The target is a DUF2283 domain-containing protein from Selenomonas.

Target sequence: MGEKQVNKYDERHDVLHIFLGSQQNAFADEEAPGVYVNRDEDSDEIVGLTILDYSKKRAAVKEKYPKVNFPLMPTGT

Starting nanobody, numbered sequentially along the chain: QLQLVESGGGLVQAGGSMRLSCAASRNLDLYRPGWHRQAPGKQRELVAKIRGGIIIYADSVKGRFTISRDNTKNTVYLQMNSLKVEDTAVYYCAARDSTIRVRYWGQGTQVTVSS

In silico complex, binder last:
């Protein structure tokens, strides 16, 4: 079906990286403060996101990009 | 950080000409400039870009539009000739930093081509 989303969360800096496709032809647009959207230069399709201060922004980015799966934060043990 | 301001848009008759300008807040030598456009209800599309000394145009504007820049004024231009109603859109200036792979966008300027 579609390609699988890959997430990489930097817990130390609270930065979420989302990979949705090839980054080879992509540039990042800052579409909200600290929200960088990697778009293919030719197709303008979203191929990734980088979100600073992710723990504080999860609800807002989920509303703005409803088709992207935003992971819950890891809970402490 | 980099700010881009488009100007020169407006109403023009089909077959006419118009020149858009994009003023940059920093030295454009460090960036790859380009123009995009978005018509109502359509996806944003590339119009023209400068990439390492090569100029690339969308097929729909090739031969009618010319991108240029004046680095002494930190300004990018789009000369639009033989305008068609289909060219009606908001035109956006973009500047690409290839080192950090970030694009910067202007606010857009409306171009309306009447028949």

All structures and outcomes here are computed predictions, not measurements.

## Variant 1

Say we engineer R101G into the binder: is a gain, a loss or no real change in binding predicted? A large loss. In the binder's CDR3 loop, Arg101 lies against target Phe27, hydrogen-bonds to the backbone of target Gln24 and Ala26, and pairs its own backbone with target Ala28. Glycine has no side chain to offer, and the variant cannot be placed reliably on the target. The starting design remains the baseline.

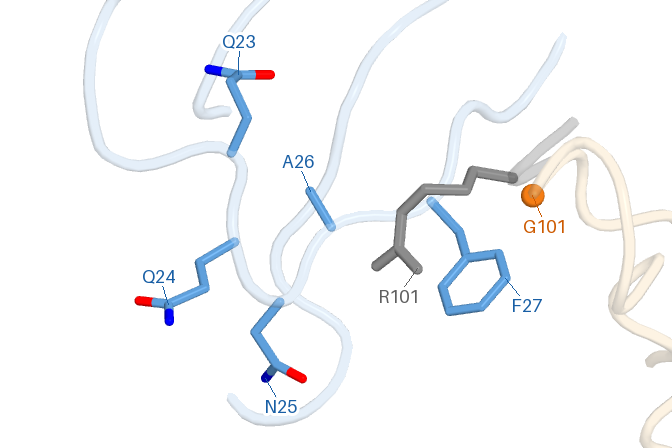
R101G is laid onto the baseline pose, with the old side chain gray, the new residue orange and target Gln23 to Phe27 blue. Here and below, any dashes link polar atoms that lie close in one sampled model; only those that persist from model to model count as bonds in the text.

## Variant 2

What happens to predicted affinity when I55P, D97N and R101G are introduced together? It falls sharply. Binder Ile55, in CDR2, has no lasting target contact, and binder Asp97 only grazes target Phe27. No dependable binding arrangement emerges, and losing the binder's Arg101 side chain may again be reason enough.

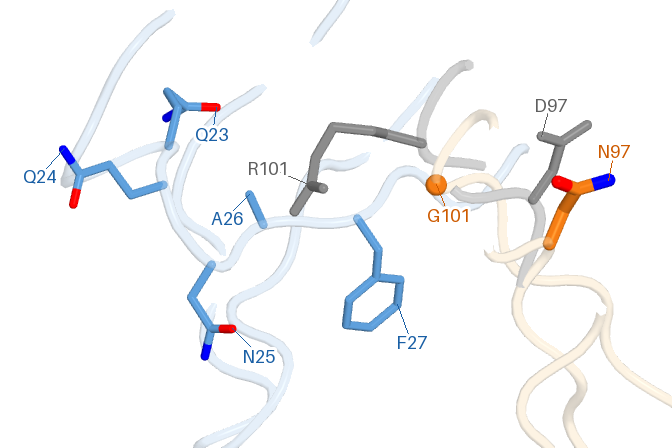
R101G and D97N are shown with target Gln23 to Phe27.

## Variant 3

What is the verdict on G53S, S98L and R101G: tighter, looser or the same predicted binding? Looser. Binder Gly53 makes no steady contact, while binder Ser98 brushes target Phe27. The drop is smaller than with R101G alone, but the variant's placement is too uncertain for contacts to explain why.

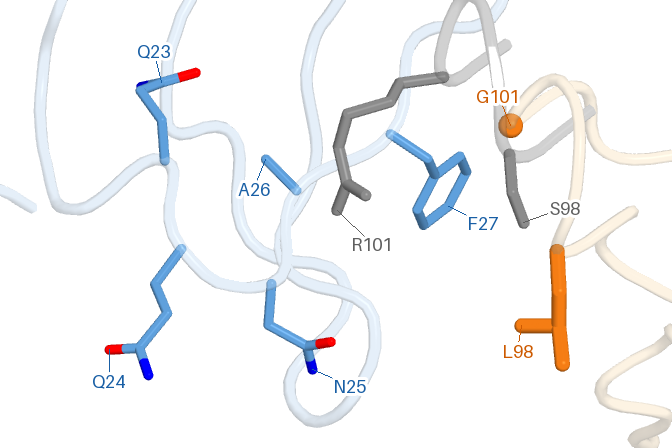
R101G and S98L appear with target Gln23 to Phe27.

## Variant 4

Does R103N reduce the binder's predicted affinity? Yes, greatly. Arg103, in CDR3, rests on target Phe27 and Asp29, shares a backbone hydrogen bond with target Ala28, and forms salt bridges with target Asp29 and Asp44. Short, neutral asparagine cannot make such bridges, which may be why no convincing complex forms.

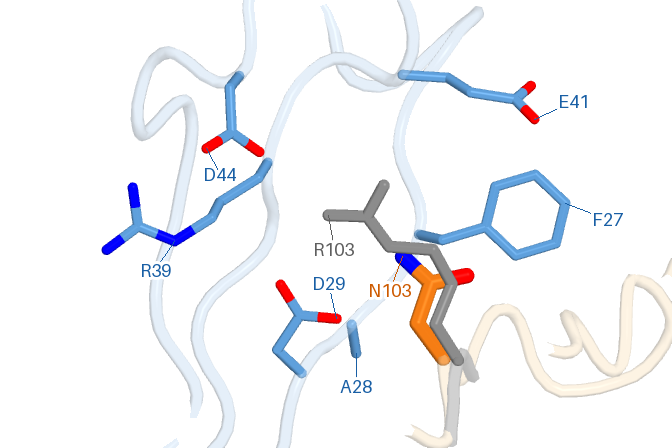
R103N is overlaid on the baseline pose near target Phe27, Asp29 and Asp44.

## Variant 5

In the model, does R101T tighten or loosen the complex? It loosens it greatly, leaving the binder's position unresolved. Threonine can hydrogen-bond, but it is probably too short to reproduce the arginine's contacts with target Gln24, Ala26 and Phe27.

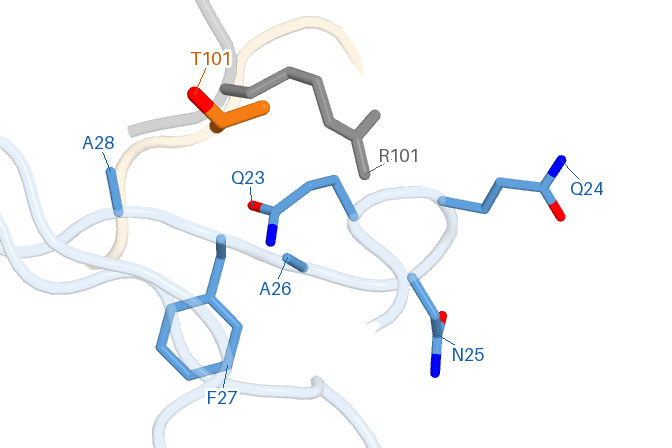
R101T is shown beside target Gln23 to Ala28.

## Variant 6

Say we make K49H, D97V and R103I: should we expect a gain, a loss or little change in binding? A large predicted loss, with no trustworthy pose. Binder Lys49, in CDR2, forms a salt bridge with target Glu41, complementing those of binder Arg103 with target Asp29 and Asp44. Isoleucine and a mostly neutral histidine seem poor partners for these acids, though no substitution is isolated here.

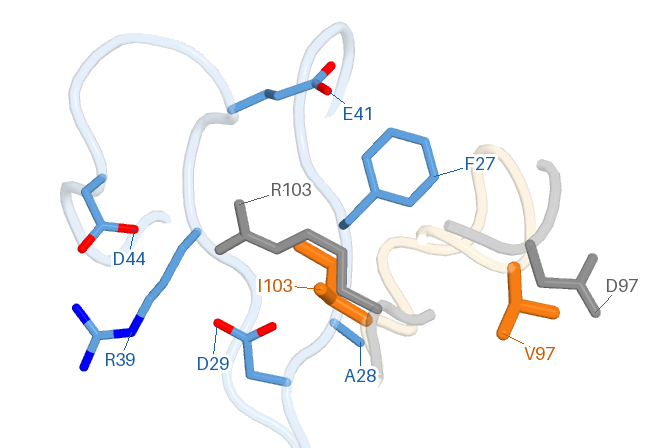
R103I and D97V are laid onto the baseline pose with target Phe27, Asp29 and Asp44.

## Variant 7

What happens to modelled affinity with R96G, R101G and V102L? It rises, and this variant becomes the baseline.

Binder Arg96 had packed against target Phe27 and formed a salt bridge with target Glu41, whereas glycine only skims the ring. Binder Arg32, in CDR1, takes up both roles, and binder Arg51 gains a hydrogen bond to target Asn25. Binder Gly101 keeps the backbone bond to target Ala28. At binder position 102, valine's faint contacts give way to leucine packing against target Ala28 and Tyr36. This rearrangement may make the binder's Arg101 side chain dispensable, but the credit belongs to the combination.

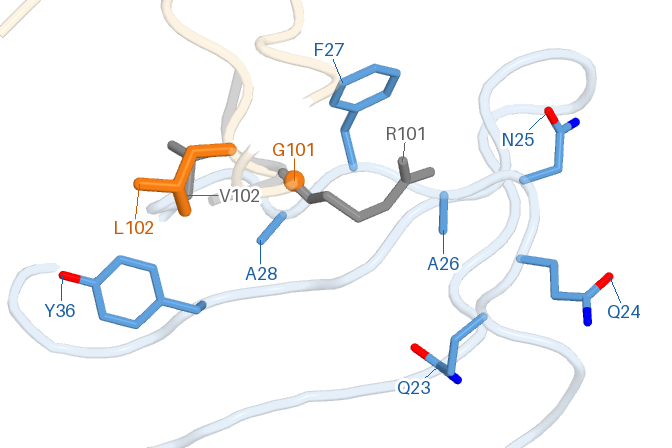
R101G and V102L are shown with target residues including Phe27, Ala28 and Tyr36.

## Variant 8

Is predicted binding tighter, looser or the same with K49H and R103G? Much looser. In the new baseline, binder Lys49 leans on target Glu41, hydrogen-bonds to its backbone and pairs with target Asp42, while binder Arg103 still bridges to target Asp29 and Asp44. The variant has no settled placement, plausibly because both substitutions take positive charge away from an acidic surface.

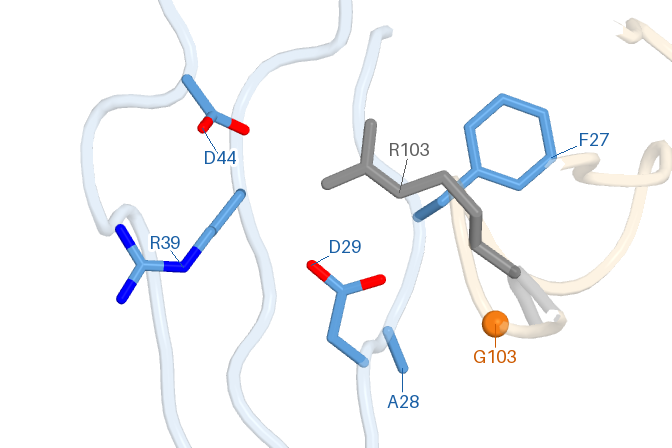
R103G is overlaid on the baseline pose beside target Phe27, Asp29 and Asp44.

## Variant 9

Do R51V and G53D reduce predicted affinity? No, they leave it about as it is, and neither is kept. Valine gives up binder Arg51's hydrogen bond to target Asn25 and its salt bridges with target Glu41 and Asp42. Binder position 53 stays out of steady contact. Some salt bridges appear to add little, perhaps because water solvates the separated charges nearly as well.

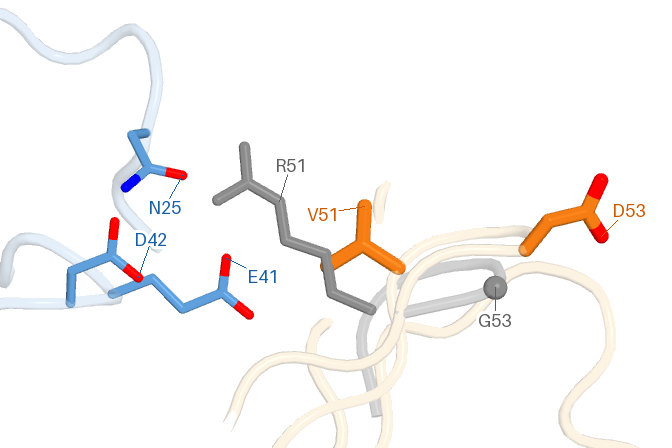
R51V and G53D appear with target Asn25, Glu41 and Asp42.

## Variant 10

Do D97N and I100T tighten or loosen the modelled complex? They tighten it, and both join the baseline. Binder residue 97 grazes target Phe27 before and after, and binder residue 100 has no lasting contact. Binder Arg51 even loses its bonds to target Asn25 and Glu41, so contacts do not explain the gain. Removing a negative charge near an acidic target might help.

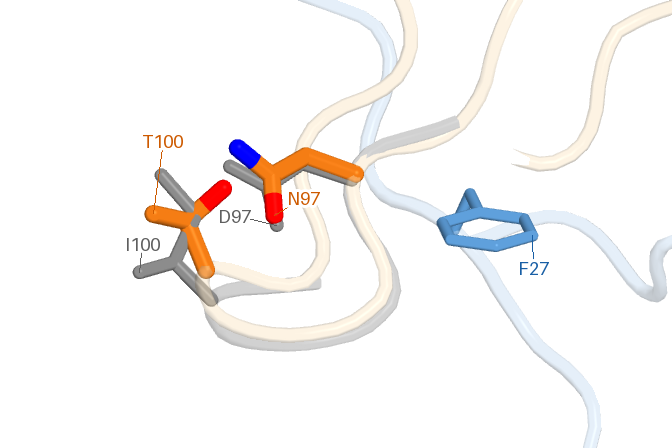
D97N and I100T are shown with target Phe27.

## Variant 11

Say we introduce I55P alone: gain, loss or no real change in computed binding? A gain, and the proline is carried forward. Neither residue steadily touches the target, and salt bridges disappear between binder Arg32 and target Glu41 and between binder Arg103 and target Asp44. Proline restricts the backbone and might favor a useful CDR2 shape, but the contacts offer no explanation.

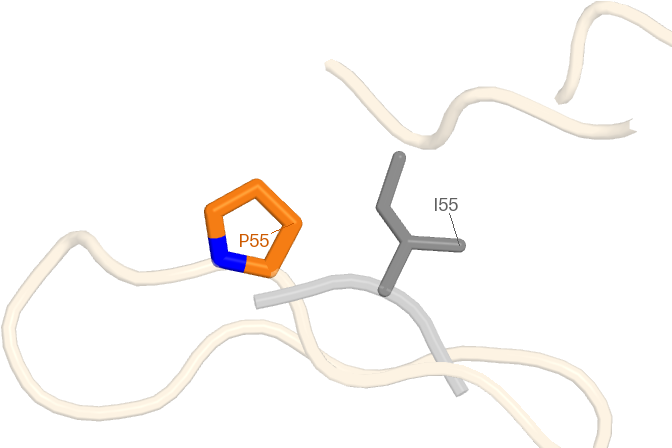
I55P is shown with no target residue near enough to draw.

## Variant 12

What happens to predicted affinity when N97V, L102F and R103K enter the binder? It falls steeply, and no reliable pose remains. Lysine keeps the charge facing target Asp29 but lacks arginine's flat guanidinium group, which may suit target Phe27. Phenylalanine could crowd the spot where binder Leu102 meets target Tyr36. Neither effect can be separated from the other or from N97V.

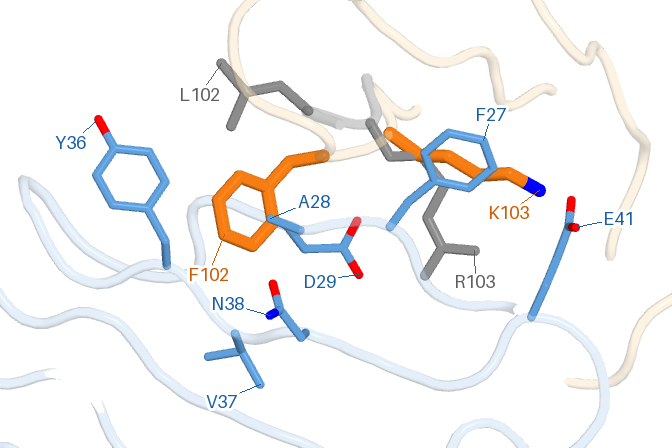
R103K and L102F are laid onto the baseline pose near target Phe27, Asp29 and Tyr36.

## Variant 13

What is the predicted verdict on R51E, N97D and G101R: tighter, looser or the same? Far looser, with no clear binding arrangement. Binder Arg51 has no steady contact by now and binder Asn97 only brushes target Phe27, but acids at these sites could repel the target. Arginine at binder position 101, useful at the start, may no longer fit beside target Ala28 in the altered loop.

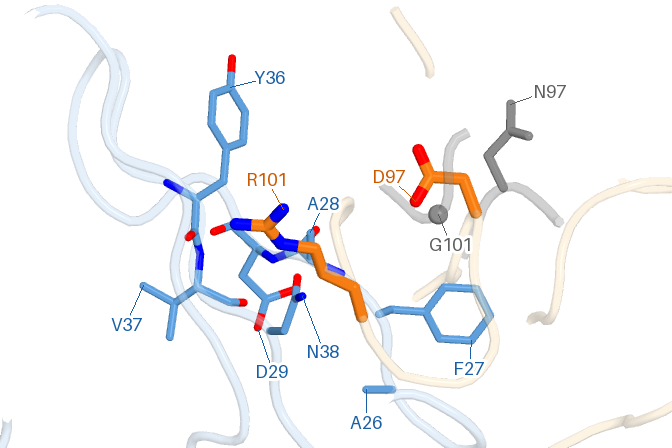
G101R and N97D are overlaid on the baseline pose with target Phe27, Ala28 and Tyr36.

## Variant 14

Do L30N and I54E reduce expected affinity? Yes, severely. Binder positions 30, in CDR1, and 54, in CDR2, make no sustained target contact before or after, so direct contacts cannot account for this. Replacing hydrophobic residues might disturb the loops, or the added negative charge might be unwelcome.

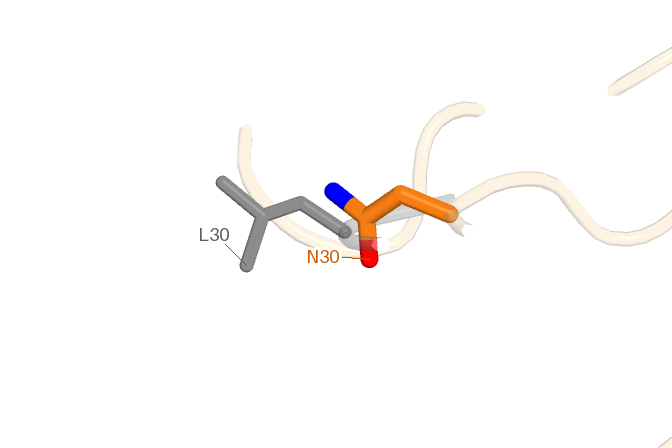
L30N is shown with no target residue in drawing range.

## Variant 15

In the model, do R51K, G101L and R103Y tighten or loosen the complex? They loosen it drastically, leaving its geometry uncertain. R51K preserves charge, but tyrosine cannot replace binder Arg103's salt bridge with target Asp29. Leucine also adds bulk where binder Gly101 bonds to the backbone of target Ala28. Either could contribute.

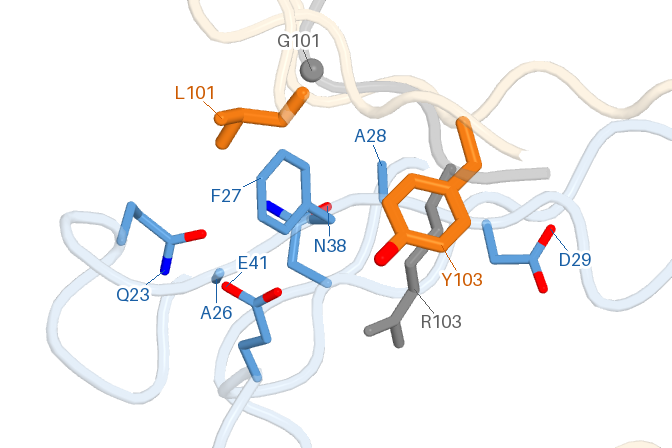
R103Y and G101L appear with target residues including Phe27, Ala28 and Asp29.

## Variant 16

Say we make R51V by itself: gain, loss or no real change in predicted binding? No real change, so the baseline stands. Neither arginine nor valine holds a target contact here. As in variant 9, the long, charged side chain seems dispensable.

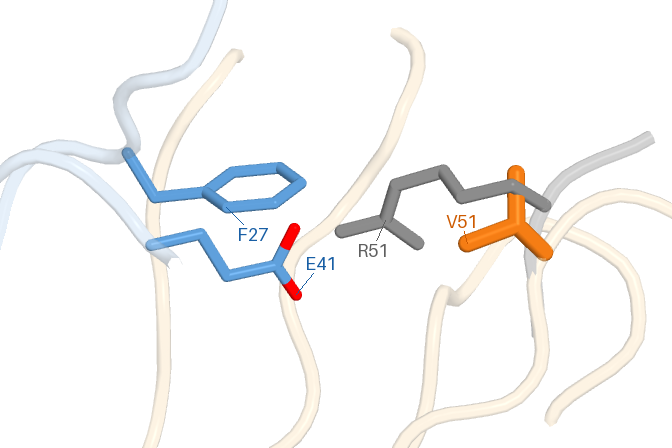
R51V is shown with target Phe27 and Glu41.

## Variant 17

What happens to computed affinity with R51E and G101R? It drops sharply, and the binder cannot be positioned with confidence. This repeats variant 13 without N97D, so that substitution is not needed for the loss. Crowding near target Ala28 and repulsion of the new glutamate both remain possible.

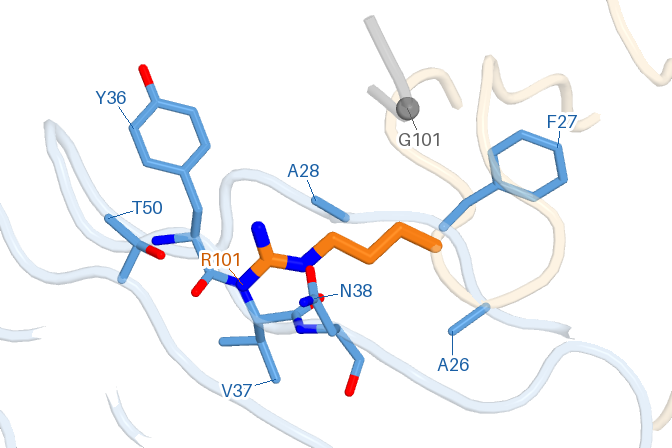
G101R is laid onto the baseline pose near target Phe27, Ala28 and Tyr36.

## Variant 18

Is modelled binding tighter, looser or the same with K49Q and N97F? Much looser. Binder Lys49's salt bridges with target Glu41 and Asp42 give way to a glutamine hydrogen bond with that Glu41, and the binder shifts on the target. Despite its size, binder Phe97 only skims target Phe27. The lost charge is a likely cause, although the substitutions are not tested separately.

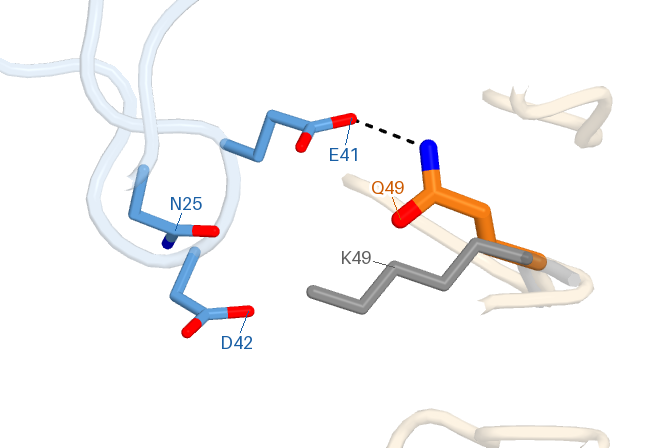
K49Q is shown beside target Asn25, Glu41 and Asp42.

## Variant 19

Does T99E reduce predicted affinity? No, it leaves it roughly unchanged and is not adopted. This CDR3 position has no lasting target contact with either side chain, which suggests that the cost of a negative charge depends on where it sits.

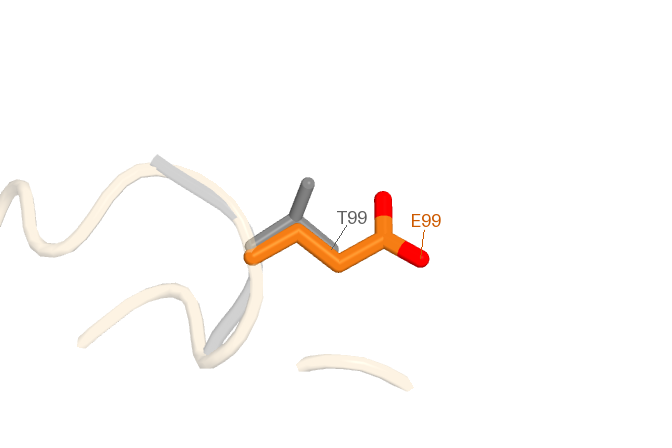
T99E is shown with no target residue close enough to include.

## What this target wants

The best design is variant 11, which carries I55P, R96G, D97N, I100T, R101G and V102L. Its predicted binding is far better than the starting design's, although confidence in the modelled interface is only moderate.

Final sequence: QLQLVESGGGLVQAGGSMRLSCAASRNLDLYRPGWHRQAPGKQRELVAKIRGGIPIYADSVKGRFTISRDNTKNTVYLQMNSLKVEDTAVYYCAAGNSTTGLRYWGQGTQVTVSS

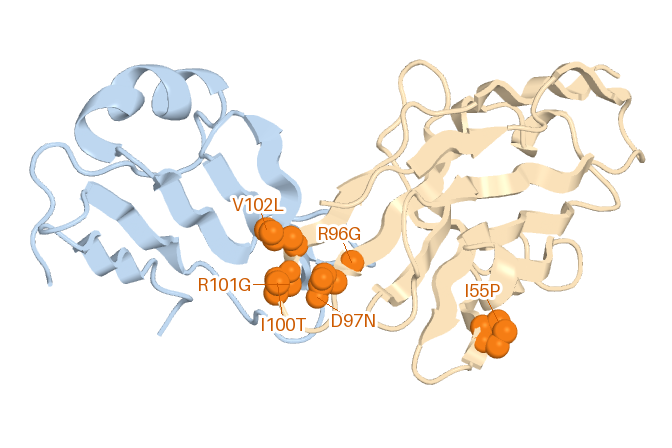
The whole final complex shows the target in pale blue and the binder in pale orange, with side chains that differ from the start as orange spheres.

The predictions favor a binder that pairs its CDR3 backbone with the target strand at Ala28, through binder positions 101 and 103, and covers the nearby aromatic rings. Binder Leu102 meets target Tyr36, while binder Arg32 and Arg103 lie against target Phe27. Glycine at binder position 101 is favored in combination with Gly96 and Leu102, but is costly alone.

They also favor well-placed positive charge: arginine at binder position 103 for target Asp29, and lysine at binder position 49 for the target loop residues Glu41 and Asp42. In the binder's framework, Arg44 pairs with target Asp44 despite lying near target Arg39, and Trp105 hydrogen-bonds to target Asp29, though neither framework residue was varied. With little or no direct contact, binder Pro55 and the Asn97 and Thr100 pair are also preferred, while binder positions 51 and 99 tolerate valine and glutamate, respectively.

The predictions argue against replacing binder Arg103. On the less direct evidence of combined substitutions, they also discourage neutralizing binder Lys49, enlarging binder Gly101 or Leu102, and making binder Leu30 and Ile54 polar together.